Student: What is the target, and where does the binder sit?

Tutor: It is a polyketide cyclase from Actinomycetes, possibly a single domain of it. The site spans strands, helices and loops, mixing nonpolar and charged side chains. Every structure and binding effect we discuss is computed, not measured.

Student: Here is the target sequence: MKSTHVSQVIAAPASRVYDFAANPDNLPRWAAGLAQAEVRRDGEDLVAASPMGDVRVRFAPPNDFGVLDHDVTLPSGEVVNNPLRVLDHPDGAEVVFTVRQLAASDDDFARDCAAVARDLEALRELVEG

And the starting binder, a helical miniprotein of 90 residues: MSKEEVDRRVAEILELLLRRRRGLLEAMGQVPNEADVVEAFYEMLQGNFFLAALPSFFREEFPELPAEEVHEAISGFMALLERVYREARQ

A model of the two together, with the target as the first chain:
Amino acid sequence: MKSTHVSQVIAAPASRVYDFAANPDNLPRWAAGLAQAEVRRDGEDLVAASPMGDVRVRFAPPNDFGVLDHDVTLPSGEVVNNPLRVLDHPDGAEVVFTVRQLAASDDDFARDCAAVARDLEALRELVEG
Amino acid sequence: MSKEEVDRRVAEILELLLRRRRGLLEAMGQVPNEADVVEAFYEMLQGNFFLAALPSFFREEFPELPAEEVHEAISGFMALLERVYREARQ
Repeated sequence: MKSTHVSQVIAAPASRVYDFAANPDNLPRWAAGLAQAEVRRDGEDLVAASPMGDVRVRFAPPNDFGVLDHDVTLPSGEVVNNPLRVLDHPDGAEVVFTVRQLAASDDDFARDCAAVARDLEALRELVEG
Repeated sequence: MSKEEVDRRVAEILELLLRRRRGLLEAMGQVPNEADVVEAFYEMLQGNFFLAALPSFFREEFPELPAEEVHEAISGFMALLERVYREARQ
């Protein structure tokens, strides 16, 4: 099973990047698809309605280590853990999202990685803008 | 399974998901036209969270398709959706 780390350098302090990305009200602004979904909170979970069923997202608890790891519960009940880290960088911060192939084909995996790269670029634009 | 049979089933799955997308938009109080529904669904599937749901959804909705052929069916589904999206915007 392959993993790829998709990264984005952001010209802002790591604490500011973390605070922006950790705020669930901002998530639809940079995580593609969520702007098109009815998203509700259910305790600590975000629940997004989709034609395939509900997608449920649970982030790691608030922390000082830049950890935004999250579990995505798919409509099937499968759980995907997405490591997401905000690190210090000489030019500001660096956000790293780990995409795991799991049972996906190479083409589906590449599509997932491209979607993540677009999300991280959108995050950069919002934080820097 | 023949290519024609797979293509037909893929088109049926797209129609099902677009009907459900319309229902979700209507439940939020919107009055979407056909282009609105296609755009909303296409944009949703640009998102990692929703893309990740397609393989398991196809395995559930298209169980007669061998597991090794699911990725090709999804590629065909995405290509069909993109064509419908482009046509709706013209």

What does L51Q+F57Y+M78Y do, in binder helices 3 and 4?

Tutor: It is predicted to bind better and becomes the working design. Gln51 keeps leucine's contact with target Arg111 and adds Asp112, plausibly suiting those charged neighbours. Tyr57 and Tyr78 retain contact with target Met52 and Arg111, respectively, while binder Asn48 gains a hydrogen bond to Asp112. This variant alone cannot show which edit helps.

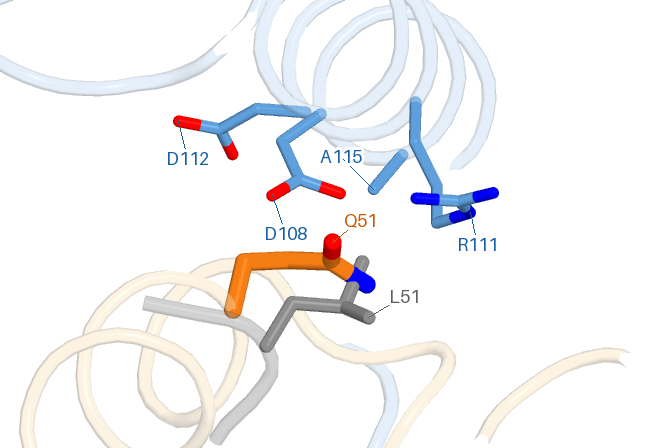
L51Q beside target Arg111 and Asp112, with the old side chain gray, the new one orange and target residues blue. Here and below, any dashes link polar atoms that lie close in one sampled model; the discussion ignores those that don't recur across predictions.

Student: And F50S+R59N+H71Y, in the same helices?

Tutor: Predicted affinity decreases sharply, and no reliable pose emerges. In the working design, Phe50 nestles among target Gly33, Leu34, Ala48, Ser50 and Val55, Arg59 pairs with target Glu78, and His71 hydrogen-bonds to the target's Ala103 backbone. Serine probably cannot fill the ring's largely nonpolar space, though any of the edits could contribute.

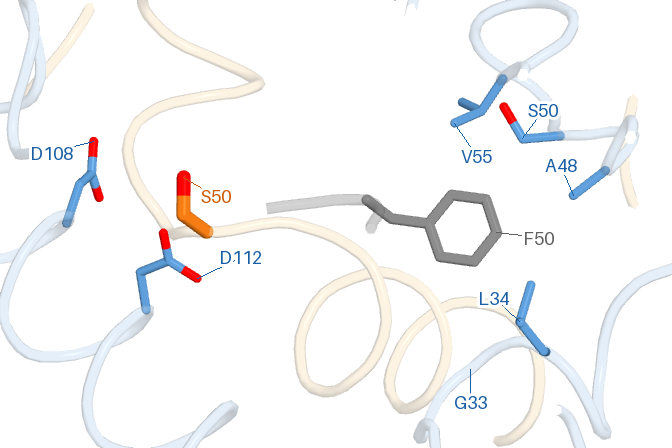
F50S overlaid on the earlier pose, near target Leu34, Ala48 and Val55.

Student: What about R20E+L45R, in helices 1 and 2?

Tutor: This variant is predicted to bind far worse, and its placement is uncertain. Binder Arg20 normally lies against target Pro51 and donates a hydrogen bond to its backbone, which glutamate's side chain cannot do. Leu45 only grazes target Met52, but a charge there might disturb the binder's own packing.

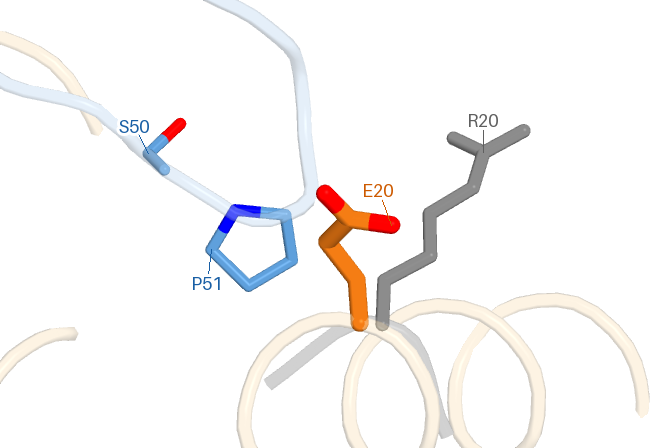
R20E overlaid on the earlier pose, beside target Ser50 and Pro51.

Student: How does L17R+N48S+Y78F fare, across helices 1, 3 and 4?

Tutor: Predicted affinity decreases greatly, leaving no trustworthy pose to inspect. Arginine puts a charge where Leu17 covers target Pro51 and Met52, and serine may fall short of Asn48's target partners, Asp112 and Val116. Binder Tyr78, beside target Arg111, loses its hydroxyl. These effects cannot be separated.

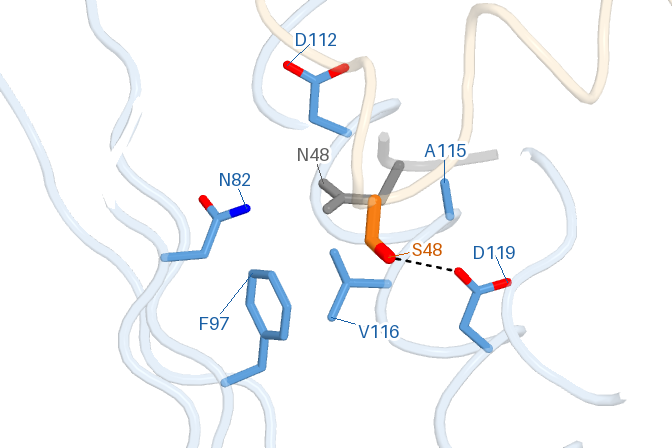
N48S with target Asp112, Val116 and Asp119.

Student: What does L17H do alone?

Tutor: It is predicted to bind worse. His17 still meets target Pro51 but loses Met52, although binder Leu54 picks up that methionine. Leucine probably suits this nonpolar loop surface better than a polar ring does.

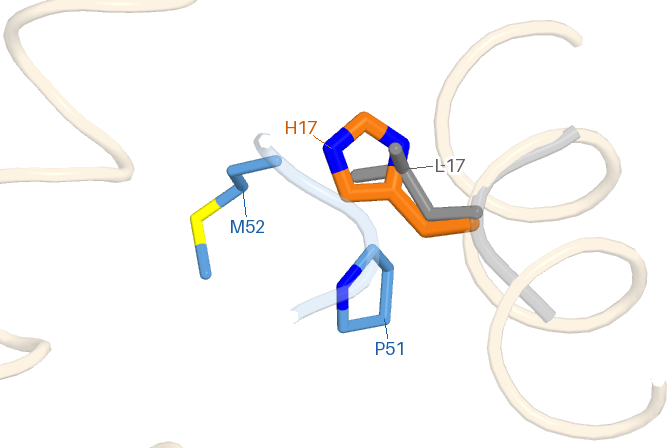
L17H beside target Pro51 and Met52.

Student: And F41Q+F50S+Y78L, in helices 2, 3 and 4?

Tutor: That is predicted to bind far worse, with no dependable arrangement on the target. Three rings disappear, from against target Pro51, the Leu34 pocket and Arg111, respectively. Both variants containing F50S fare very poorly, which suggests that Phe50 matters, although neither isolates it.

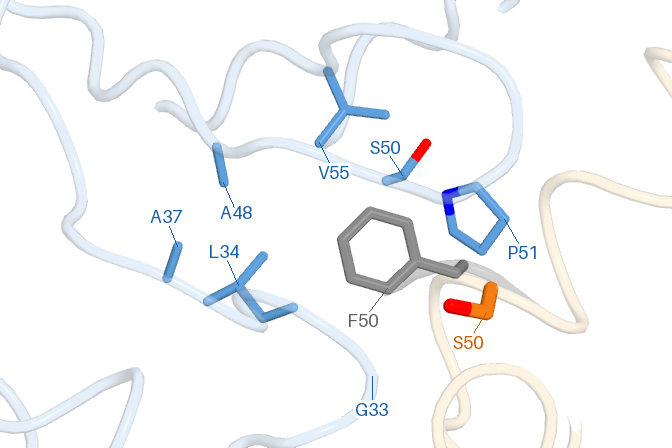
F50S among target Gly33, Leu34, Ala48 and Val55.

Student: What happens with M28K+I74R, in helices 1 and 4?

Tutor: Predicted affinity decreases. Met28 rests against target Glu38, whereas lysine hardly reaches it. Arg74 turns isoleucine's glancing contact with target Asp108 into a salt bridge, but binder Asn48 loses its hydrogen bond to Asp112. A new charge pair apparently need not repay what is lost elsewhere.

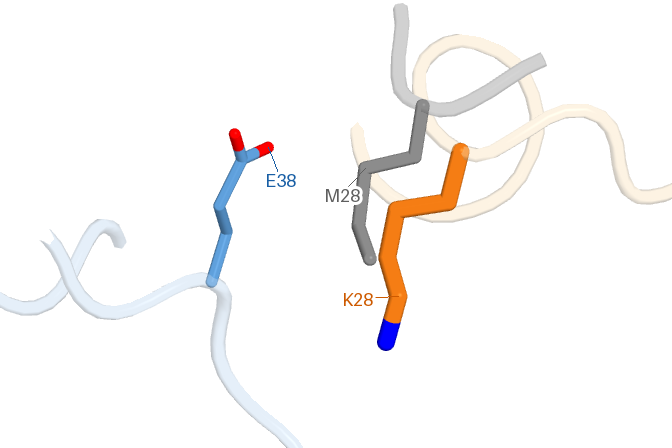
M28K beside target Glu38.

Student: How about R21M, in helix 1?

Tutor: Predicted affinity increases, and the working design takes this edit. Met21 gives up arginine's hydrogen bond to the target's Gln36 backbone but stays against Pro51, whose ring may prefer an uncharged, greasy neighbour. Shifts elsewhere could also help: binder Gln51 now hydrogen-bonds to the Asp112 backbone, and binder Leu54 meets target Met52.

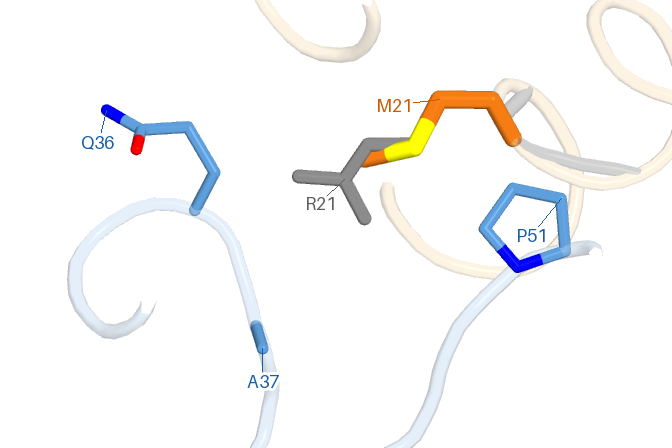
R21M with target Gln36, Ala37 and Pro51.

Student: What if Y78M restores the starting residue in helix 4?

Tutor: The variant is predicted to bind worse. Tyr78 lies against target Arg111, while methionine finds no lasting partner here. Binder Gln51 also loses its Arg111 contact and its bond to the Asp112 backbone. A broad ring may steady the arginine, and this reversal supports keeping tyrosine.

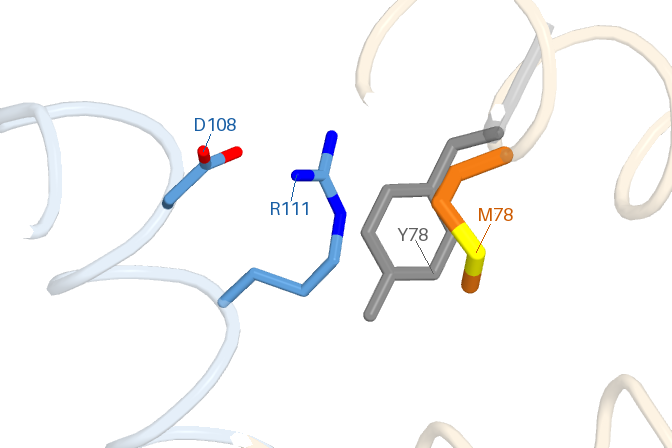
Y78M near target Asp108 and Arg111.

Student: And M44A+Y78F, in helices 2 and 4?

Tutor: Here predicted affinity decreases. Met44 spreads over target Gln36, Ala37, Ser50 and Pro51, whereas alanine merely brushes Gly33 and Gln36. Phe78 preserves the contact with target Arg111, so the lost methionine bulk is the likelier cause.

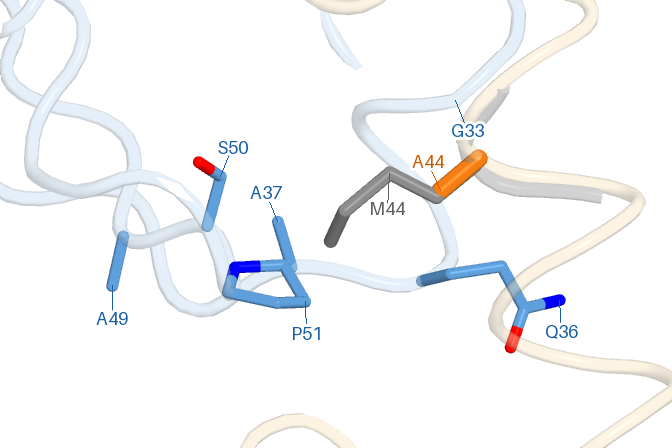
M44A with target Gln36, Ala37, Ser50 and Pro51.

Student: What does F41W+F50Y+H71F give?

Tutor: A large decrease in predicted affinity. Tyr50 leaves phenylalanine's pocket and hydrogen-bonds to target Asp108 instead, suggesting that the pocket accommodates a hydroxyl poorly. Trp41 adds target Met52 to its Pro51 contact, while Phe71 touches target Ala103 without histidine's hydrogen bond. The vacated pocket is a plausible cause, but it is not isolated.

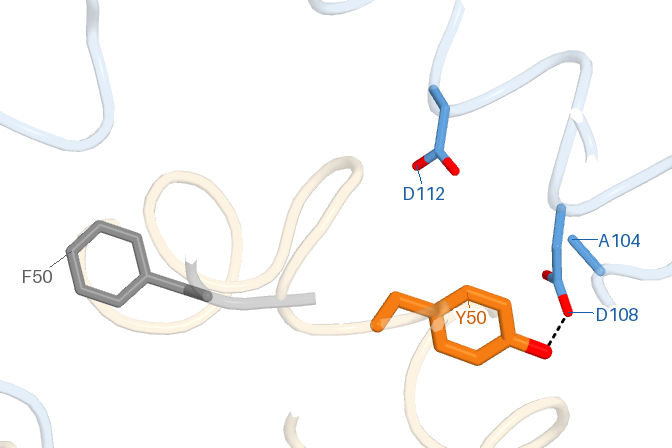
F50Y near target Ala104, Asp108 and Asp112, with the old binder overlaid on the new pose.

Student: How does L17Y+Q51E+L54I compare, in helices 1 and 3?

Tutor: It is predicted to bind worse. Tyr17 and Ile54 keep their predecessors' contacts on the target loop, although binder Tyr57 loses Met52. Glu51 still touches target Arg111 but brings negative charge close to Asp108 and Asp112, so repulsion is a reasonable suspect.

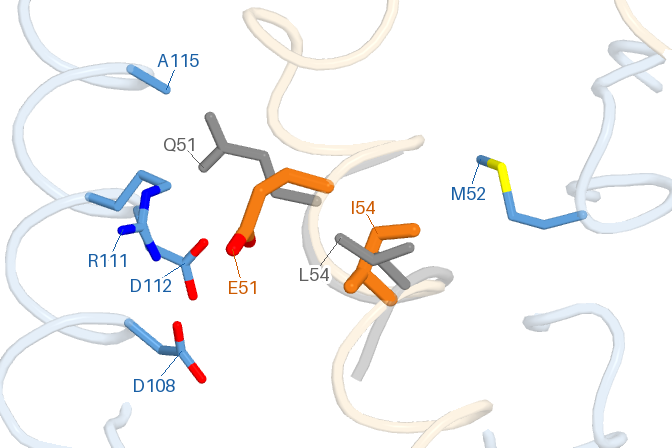
Q51E+L54I with target Met52, Asp108, Arg111 and Asp112.

Student: And L24G+H71R, in helices 1 and 4?

Tutor: Predicted affinity decreases. Glycine loses Leu24's hold on target Ala49, Ser50 and Pro51, and may also loosen the helix. Arg71 stays beside target Ser105 but lacks histidine's bond to the Ala103 backbone. Either loss could matter.

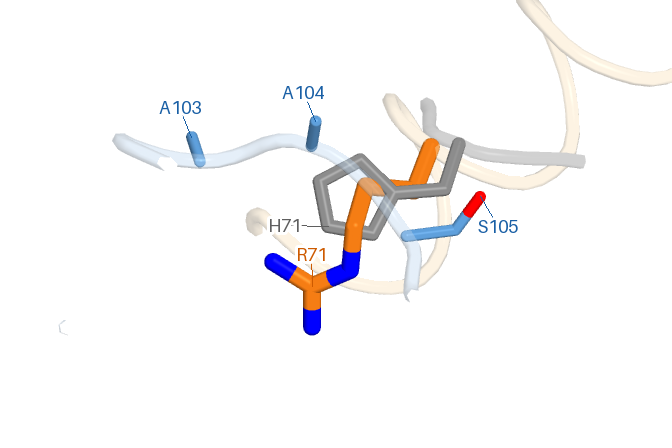
H71R beside target Ala103, Ala104 and Ser105.

Student: What about N48R+P55R, both in helix 3?

Tutor: This variant is predicted to bind better and becomes the working design. Arg48 trades asparagine's contacts with target Asp112 and Val116 for a salt bridge to Asp119, a hydrogen bond to His70 and packing against Phe97. Where Pro55 only skims target Asp108, Arg55 lies along Ala104 and Asp108 and pairs with Asp112. Long, positive side chains seem to suit this acidic stretch, though neither edit can take the credit alone.

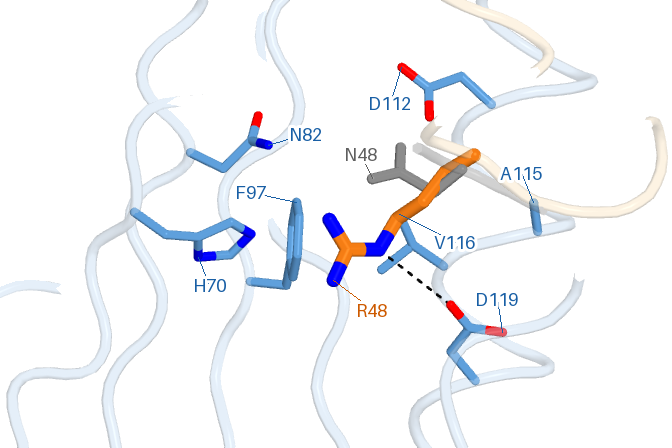
N48R among target His70, Phe97, Asp112 and Asp119.

Student: What follows from L54M+R55H, in that same helix?

Tutor: Predicted affinity is about unchanged, so the working design stays. Met54 touches target Met52 as leucine does. His55 keeps target Asp108 but loses Ala104 and the Asp112 salt bridge, while binder Arg48 switches from Asp119 to Asp112, which may compensate.

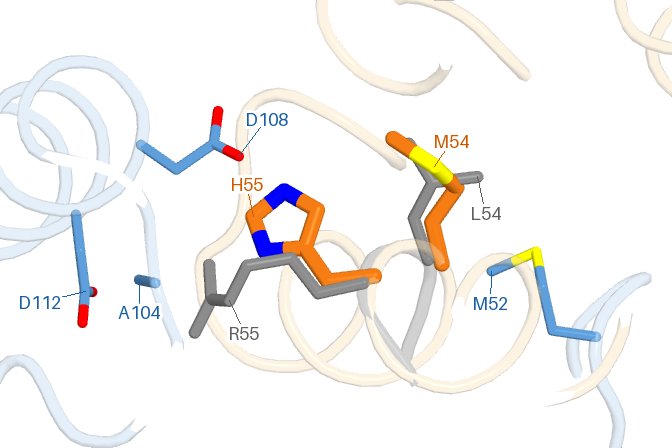
L54M+R55H with target Met52, Ala104, Asp108 and Asp112.

Student: And Y57F, also in helix 3?

Tutor: It is predicted to bind about equally well, and Tyr57 is retained. Either ring rests on target Met52, so the hydroxyl appears dispensable.

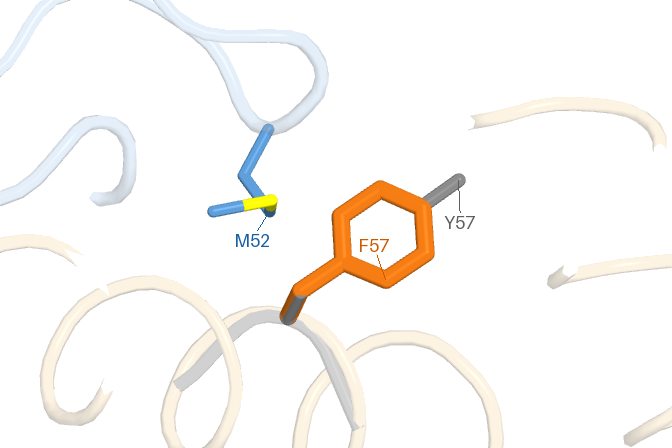
Y57F beside target Met52.

Student: Which design comes out best overall?

Tutor: The one carrying R21M+N48R+L51Q+P55R+F57Y+M78Y. It is predicted to bind far better than the start, with a confidently modelled interface. Its sequence is: MSKEEVDRRVAEILELLLRRMRGLLEAMGQVPNEADVVEAFYEMLQGRFFQAALRSYFREEFPELPAEEVHEAISGFYALLERVYREARQ

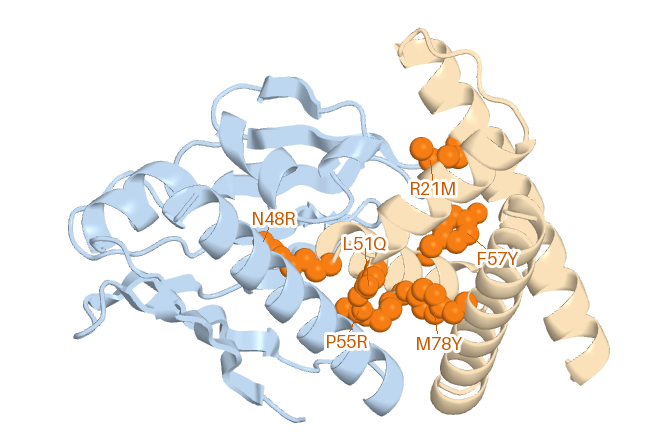
The whole final complex, with the target pale blue, the binder pale orange and side chains that differ from the start as orange spheres.

Student: So what does this target want from a binder?

Tutor: The predictions favor nonpolar cover around target Pro51 and Met52, supplied by binder Leu17, Met21, Leu24, Phe41, Met44 and Leu54, with either Tyr or Phe at 57. Binder Phe50 fills the pocket by target Leu34 and Val55, and neighbouring Phe49 also packs broadly, though no variant changes it. Binder Arg20 and His71 supply hydrogen bonds to the target's backbone.

Along the target's charged helix, the predictions favor binder Tyr78 and neutral Gln51 against Arg111, and Arg48 together with Arg55 near the aspartates, with some latitude at binder positions 54 and 55. They disfavor histidine at 17 and methionine at 78. With less certainty, because the edits come in combinations, they also argue against shrinking 24, 44 or 50, adding a hydroxyl at 50, or placing negative charge at 20 or 51.